# Editing an antibody Fv against a CHASE3 domain-containing protein

The starting design is an antibody Fv that sits across a largely helical face of a CHASE3 domain-containing protein from *Cytobacillus praedii*.

Starting design: VH: EVQLVESGGGLVKPGGSLRLSCAASGFTFDENGFNWVRQAPGKGLEWVGRINLKEYGFPTDYAAPVKGRFTISRDDSKNTLYLQMNSLKSEDTAVYYCTTYIVSKYSKHNNAYWGQGTLVTVSS VL: QSVLTQPPSVSGAPGQRVTISCTGSSSNIGRGRYLYWYQQLPGTAPKLIIYGSNNKPSGVPDRFSASKSGPSASLAITGLQAEDEADYYCQSSPPPGGALMVFGTGTKVTVL

Target: MTGTPVCWTKMFKSFLSFKDFKEDLMIESDGIRGYLLSGDSIYLTDYDMARKRLHQRIEELMKTTVDNDAKQIVTELRNLHTNFEDISDSAIKFKITNNEAS

Computed backbone of the complex, before any changes:
């Protein structure tokens, strides 16, 4: 954590984005779990909306983060979310295929 | 520019059928789910149903008053959403809107888009 | 079917602040639910003015803001103007267990 005026402003903006990011993460997670447990397609709508908003927020963080250590953390966050998304999409496709086969 | 245009509304007798269309342009149609929402004259907004993405197998959900009578479909090759309405009742009289929520992963322009609506009147 | 309750009407003079409540159960508006607000001018389709916690689409004036706390949410309009006279609807994502998309009962804003 640095005390420069620019870093302080970026940290404050990142804190505001973090609240929105946390909300979208929770909706994304609840959406995928809700769909896998119930099969109700409304949860796919929640999942899809939340994952798209998370892509948008991660890209905003990449553009506005200037500190190299912080940028590395944002890059790891993007990679983790991409991996979570790939796993979630595979689980959705597996559930759809099993529902049709049964 | 994003556009949604409903058509096919009109006057129909109780028990009749009507098919509404919603033509879409200015965005990637096959990446979005769609809702039908209706508004009876002088009344509030009432959700009718939804259809989701091809990648999820086009699942649909319906409000209880229309379940079994209304069918939502889409033709992604024509960028067109449909609402087939059967066994129409007087309480189905409303302006019908198609609507979608668009999230751009590279833009702050998240928005909901609505058509102008098409009036369906069910009257003897 | 679930209900999001709004007052039927609110009014204010030009320049004043009005608030519109939107109340449901914690399953309707609770944590982990997107909340939206729509403005419907007379004779027109609804227009999105608030999405998520307090995000505004491009072109929505700064005088519009929203908040959410538990099963309650509110829309605030500061510096009320004549063109704000419209019907306003809240809307939530459906709760778990197969509930449907839910619109609020609607609030007519009158500018005195």
């Amino acid at each position: 954590m640095t005390g420069t005026p620019v870093c302080w402003t970026k940290m404050f903006k990142s804190f505001l984005s973090f609240k929105d990011f946390k909300e979208d993460l929770m909706i994304e997670s609840d959406g995928i779990r809700g769909y896998l447990l119930s099969g109700d397609s409304i949860y796919l709508t929640d999942y899809d909306m939340a994952r798209k908003r998370l892509h948008q927020r991660i890209e905003e963080l990449m553009k506005t983060t200037v500190d190299n250590d912080a940028k590395q953390i944002v890059t790891e966050l993007r990679n983790l979310h991409t991996n979570f998304e790939d796993i979630s999409d595979s689980a959705i496709k597996f559930k759809i295929t099993n529902n049709e086969a049964s | 520019e994003v556009q949604l245009v409903e058509s096919g509304g009109g006057l129909v007798k109780p028990g009749g059928s009507l098919r509404l269309s919603c033509a879409a342009s200015g965005f990637t149609f096959d990446e979005n789910g769609f809702n039908w929402v209706r508004q009876a004259p002088g009344k509030g907004l009432e959700w009718v149903g939804r259809i989701n993405l091809k990648e999820y197998g086009f699942p649909t959900d319906y409000a209880a008053p229309v379940k079994g009578r209304f069918t939502i479909s889409r033709d992604d090759s024509k960028n067109t959403l449909y609402l087939q309405m059967n066994s129409l009742k007087s309480e189905d009289t409303a302006v019908y809107y198609c609507t979608t929520y668009i999230v751009s992963k590279y833009s702050k322009h998240n928005n909901a888009y609505w058509g102008q609506g098409t009036l369906v009147t069910v009257s003897s | 079917q679930s209900v999001l309750t709004q007052p039927p009407s609110v009014s204010g003079a030009p320049g004043q602040r009005v608030t519109i409540s939107c109340t449901g159960s914690s399953s309707n508006i609770g944590r982990g639910r997107y909340l939206y607000w729509y403005q419907q001018l007379p004779g027109t389709a609804p227009k999105l003015i608030i999405y998520g916690s307090n995000n505004k689409p491009s072109g929505v004036p700064d005088r519009f803001s929203a908040s959410k706390s538990g099963p309650s949410a509110s829309l605030a309009i500061t510096g009320l103007q004549a063109e704000d006279e419209a019907d306003y609807y809240c809307q939530s994502s459906p709760p778990p267990g197969g509930a449907l998309m839910v619109f609020g009962t609607g609030t007519k804003v009158t500018v005195l």

Binder residues are marked HC (heavy chain) or LC (light chain) and numbered sequentially along each chain; unmarked residues belong to the target. All structures and binding effects here are computed predictions, not measurements.

CDR-H2 lies against S41, L44 and I92, while CDR-H3 covers M49, K52 and R53 and hydrogen-bonds to Q56. CDR-L1 reaches D24, I27 and D46, and CDR-L3 rests on I42 and Y43. This design is the current lead.

## LC S53H

LC S53H ranks worse. The CDR-L2 serine only grazes E23, and with histidine the complex cannot be placed reliably, so the contacts offer no explanation.

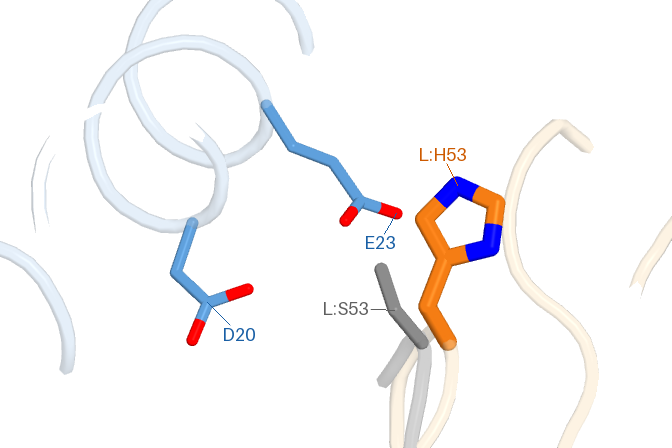
LC S53H laid onto the earlier pose, with the old side chain gray, the new one orange and target D20 and E23 blue. These views use one predicted model apiece and draw its polar contacts as dashes; only those that persist from model to model count as bonds in the text.

## LC R33V

LC R33V is a predicted loss. The CDR-L1 arginine forms a salt bridge with D46, which a short, neutral valine cannot make. That may be the cost, though the variant's pose is uncertain.

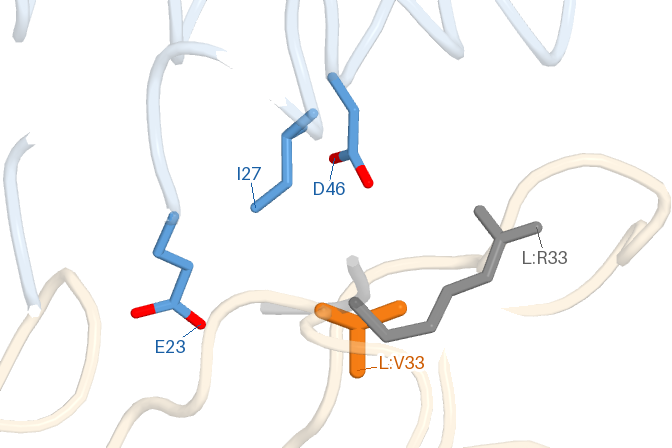
LC R33V with target E23, I27 and D46.

## LC S53N

LC S53N also ranks worse, and gives no dependable pose. Both replacements are larger than serine, so room near E23 may be limited.

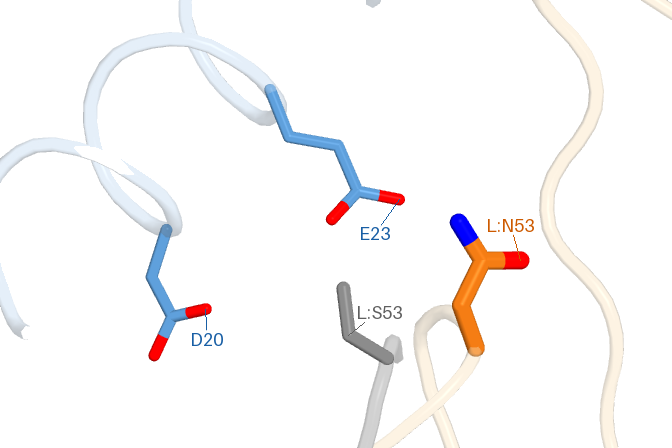
LC S53N laid onto the earlier pose, with target D20 and E23.

## HC G33W

HC G33W brings a large predicted gain and becomes the current lead. The CDR-H1 glycine has no stable contact, whereas tryptophan lies against T45 and M49 and hydrogen-bonds to D48. An indole plausibly suits this patch by offering both a broad nonpolar face and an NH donor. The pose also shifts, adding hydrogen bonds from the HC S104 backbone to Q56 and from LC N55 to D20, so the benefit may not all be local.

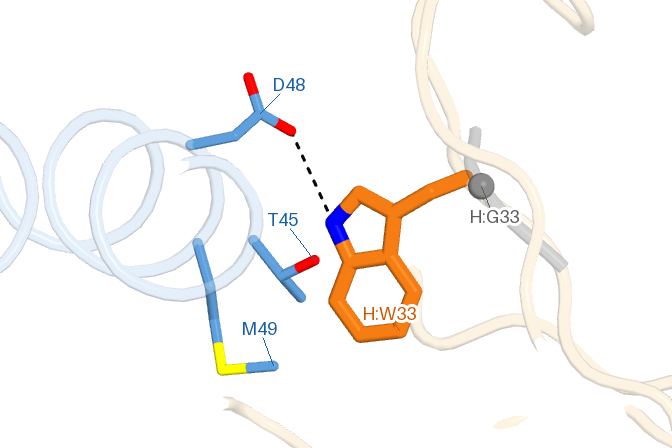
HC G33W with target T45, D48 and M49.

## LC S93L

LC S93L is predicted to be very damaging. This CDR-L3 serine hydrogen-bonds to D46 at the start but has no persistent contact in the current lead. Leucine may crowd the loop, although without a trustworthy pose that remains a guess.

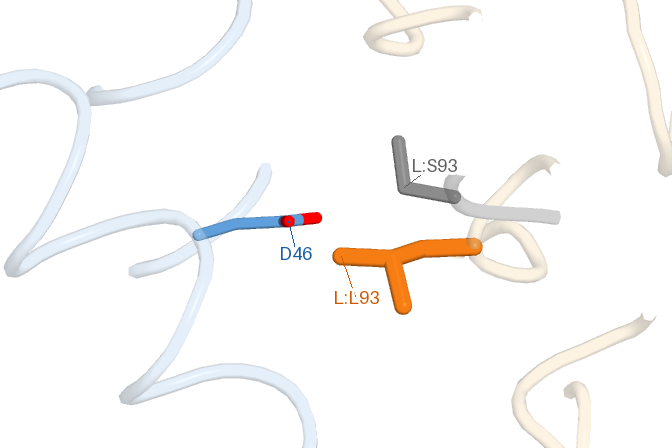
LC S93L with target D46.

## LC N55E

LC N55E ranks better and is carried forward. In CDR-L2, asparagine's hydrogen bond to D20 gives way to a salt bridge between glutamate and R57. The new pairing apparently outweighs having two acidic groups, the glutamate and D20, close together.

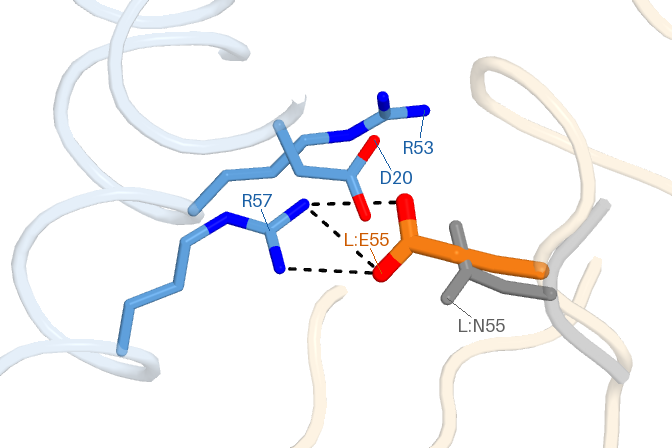
LC N55E with target D20, R53 and R57.

## HC W33R

HC W33R ranks far worse. Arginine still touches T45 and forms a salt bridge with D48, but it gives up M49 and puts positive charge near K52. Elsewhere, HC E31 loses its backbone hydrogen bond to K52, and HC Y101 and HC V103 let go of R53. Pairing with D48 seems a poor substitute for the aromatic ring.

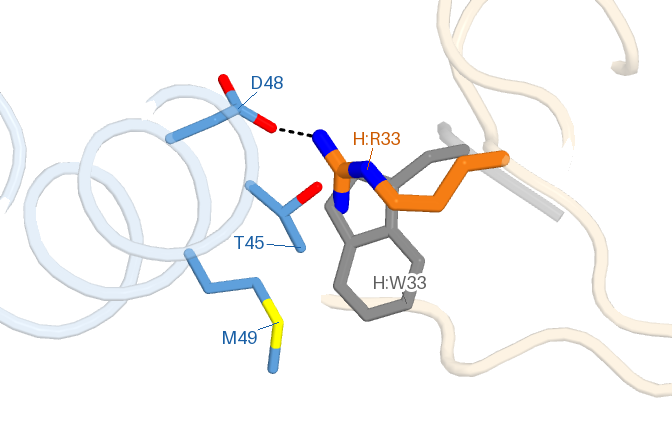
HC W33R with target T45, D48 and M49.

## LC E55A

LC E55A produces a large predicted loss. Alanine removes both the repulsion from D20 and the salt bridge to R57. No reliable pose emerges, but the result suggests that the bridge matters more.

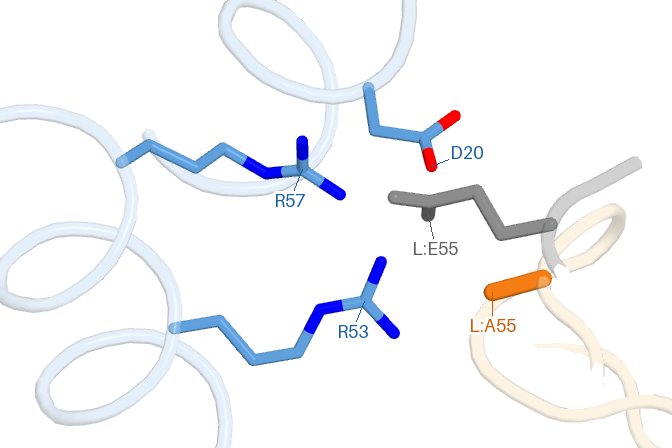
LC E55A with target D20, R53 and R57.

## LC E55G

LC E55G likewise ranks far worse. Glycine makes no lasting contact, and new interactions elsewhere, including a salt bridge from LC R33 to D46, do not compensate. Again the current lead appears to depend on glutamate reaching R57.

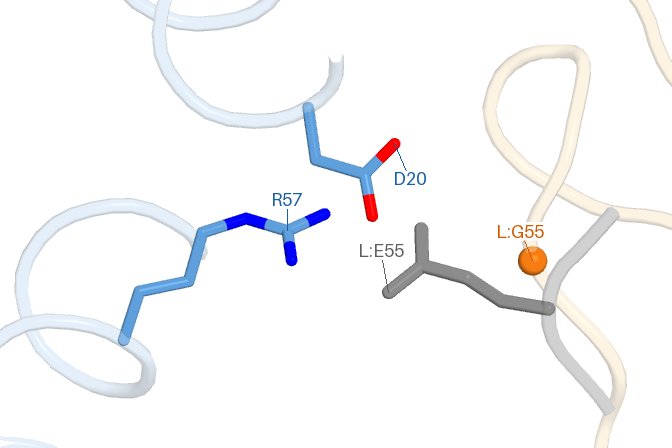
LC E55G with target D20 and R57.

## LC G97N

LC G97N is predicted to be tolerated, ranking about the same, and is not kept. The CDR-L3 glycine only brushes I42, and asparagine finds no steady partner, so little is traded.

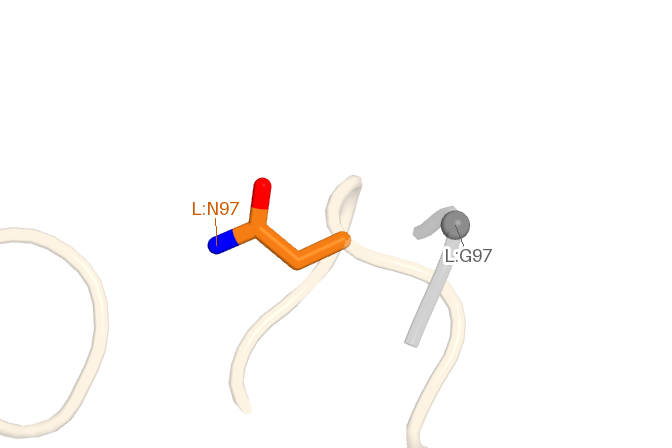
Close-up of LC G97N.

## HC N110I

With HC N110I, the design ranks far worse. The CDR-H3 asparagine hydrogen-bonds to Q56, which isoleucine's nonpolar side chain cannot do. Losing that bond is a likely cause, though the variant cannot be positioned with confidence.

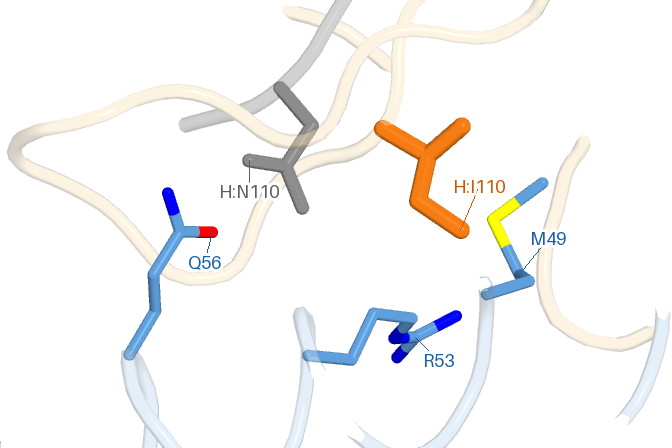
HC N110I with target M49, R53 and Q56.

## HC Y56E

HC Y56E is predicted to be severely damaging. The CDR-H2 tyrosine rests against L44 and I92, a hydrophobic patch where a carboxylate would be costly to bury. That reading rests on the old contacts, since the new pose is unresolved.

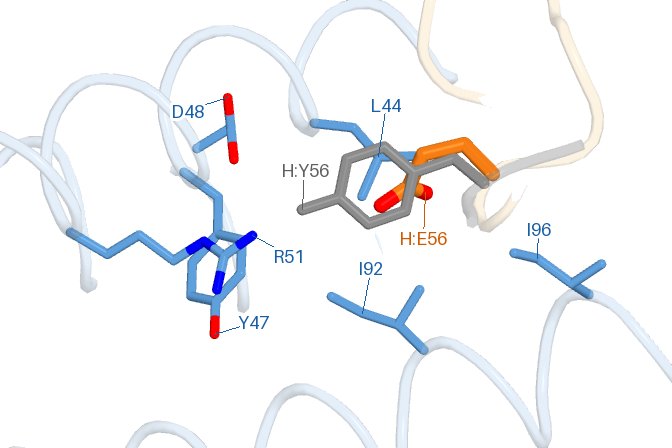
HC Y56E laid onto the earlier pose, with target L44, Y47, D48, R51, I92 and I96.

## HC S107R

HC S107R leaves the ranking essentially unchanged, and the current lead stands. Both residues hydrogen-bond to Q56 through the CDR-H3 backbone, which may explain why the longer side chain matters so little.

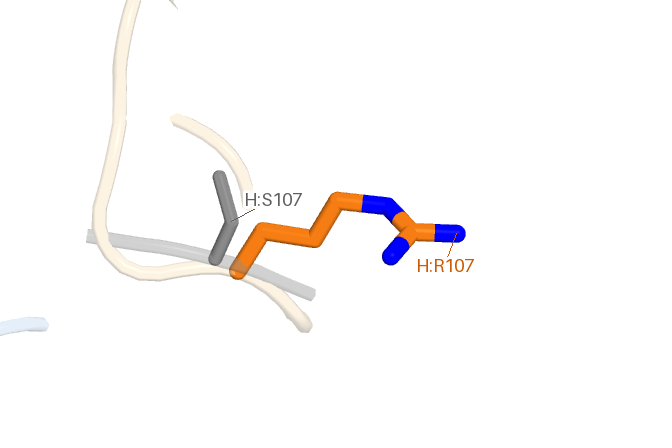
Close-up of HC S107R.

## HC S107I

HC S107I is a predicted loss. Isoleucine lies against Q56, R57 and E60, but this position's backbone bond to Q56 disappears, as does the contact of HC K108 with E60. HC Y106 picks up a backbone bond to Q56 without rescuing the design. A branched hydrophobic residue probably fits this polar surface poorly.

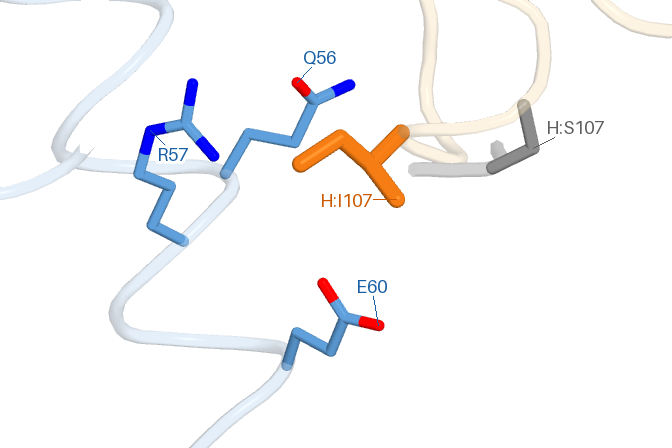
HC S107I with target Q56, R57 and E60, the old binder laid onto the new pose.

## LC Y34E

LC Y34E is predicted to be advantageous and joins the current lead. The CDR-L1 tyrosine hydrogen-bonds to D24 and touches I27, M49 and R53; glutamate concentrates on R53, lying along it and forming a salt bridge. Its neighbor LC R33 now pairs with D24, though it also sits near the positive R53. These complementary charges plausibly repay the lost ring. Meanwhile LC E55 loses both its bridge to R57 and its closeness to D20.

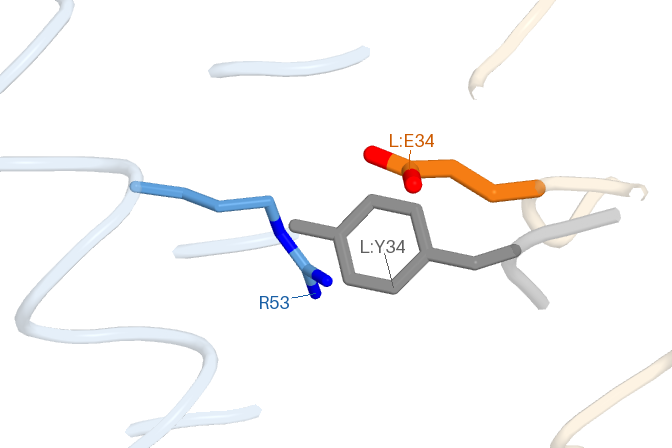
LC Y34E with target R53, the old binder laid onto the new pose.

## HC R50K

HC R50K ranks worse. Lysine keeps this CDR-H2 position's charge and its hydrogen bond to T45, but not arginine's packing against that residue. The flat guanidinium group may provide a closer fit.

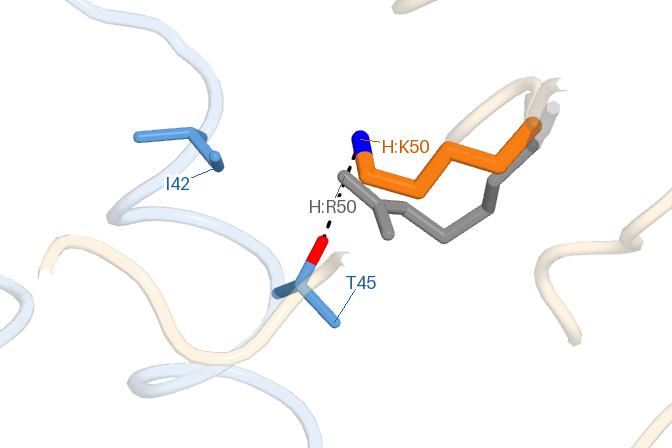
HC R50K with target I42 and T45.

## LC L100T

LC L100T gives a predicted loss. The CDR-L3 leucine makes a hydrophobic contact with I42 that the shorter, more polar threonine does not maintain. The hydrogen bond from HC W33 to D48 and the bridge from LC R33 to D24 also go, so the cost may be spread across the interface.

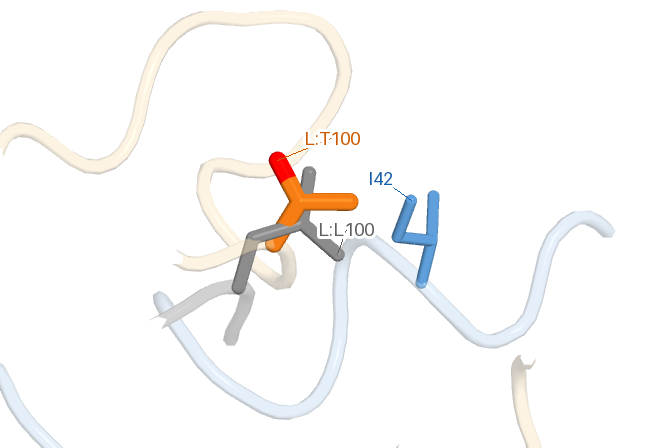
LC L100T with target I42.

## LC P96R

LC P96R is predicted to be damaging. Proline sits against the ring of Y43, which arginine hardly reaches. Proline's rigidity may also help shape CDR-L3.

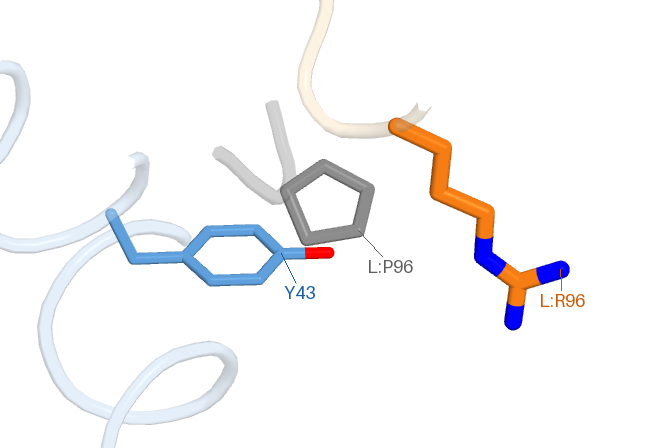
LC P96R with target Y43, the old binder laid onto the new pose.

## The design with HC G33W, LC N55E and LC Y34E

The best design carries these three edits, ranks far better than the start and has a confidently predicted interface.

Final design: VH: EVQLVESGGGLVKPGGSLRLSCAASGFTFDENWFNWVRQAPGKGLEWVGRINLKEYGFPTDYAAPVKGRFTISRDDSKNTLYLQMNSLKSEDTAVYYCTTYIVSKYSKHNNAYWGQGTLVTVSS VL: QSVLTQPPSVSGAPGQRVTISCTGSSSNIGRGRELYWYQQLPGTAPKLIIYGSNEKPSGVPDRFSASKSGPSASLAITGLQAEDEADYYCQSSPPPGGALMVFGTGTKVTVL

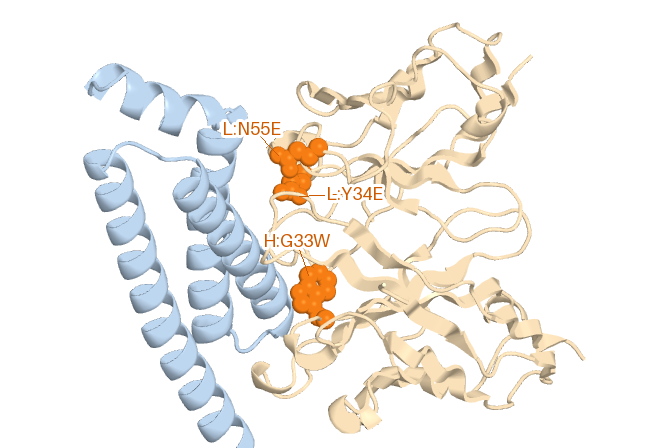
The whole final complex, with the target pale blue, the binder pale orange and the side chains changed by HC G33W, LC N55E and LC Y34E as orange spheres.

## What this target wants from a binder

The predictions favor aromatic residues at the center of the site: HC W33 over T45, D48 and M49, and HC Y56 against L44, Y47 and I92. Nearby, they prefer arginine to lysine at HC 50, against T45, and favor the nonpolar contacts of LC L100 with I42 and LC P96 with Y43.

Around Q56, they favor hydrogen bonds from HC N110 and the CDR-H3 backbone. On the light chain they favor matched charges, with LC E34 facing R53 and LC R33 facing D24. Glutamate is also the best residue tried at LC 55, although its bridge to R57 is absent from the final model.

The modelled losses argue against charged replacements for the two heavy-chain aromatics, bulky hydrophobic residues at HC 107, HC 110 or LC 93, shorter side chains at LC 33 or LC 55, and larger ones at LC 53. LC G97N and HC S107R are tolerated in the design where they are tested, but offer no predicted gain.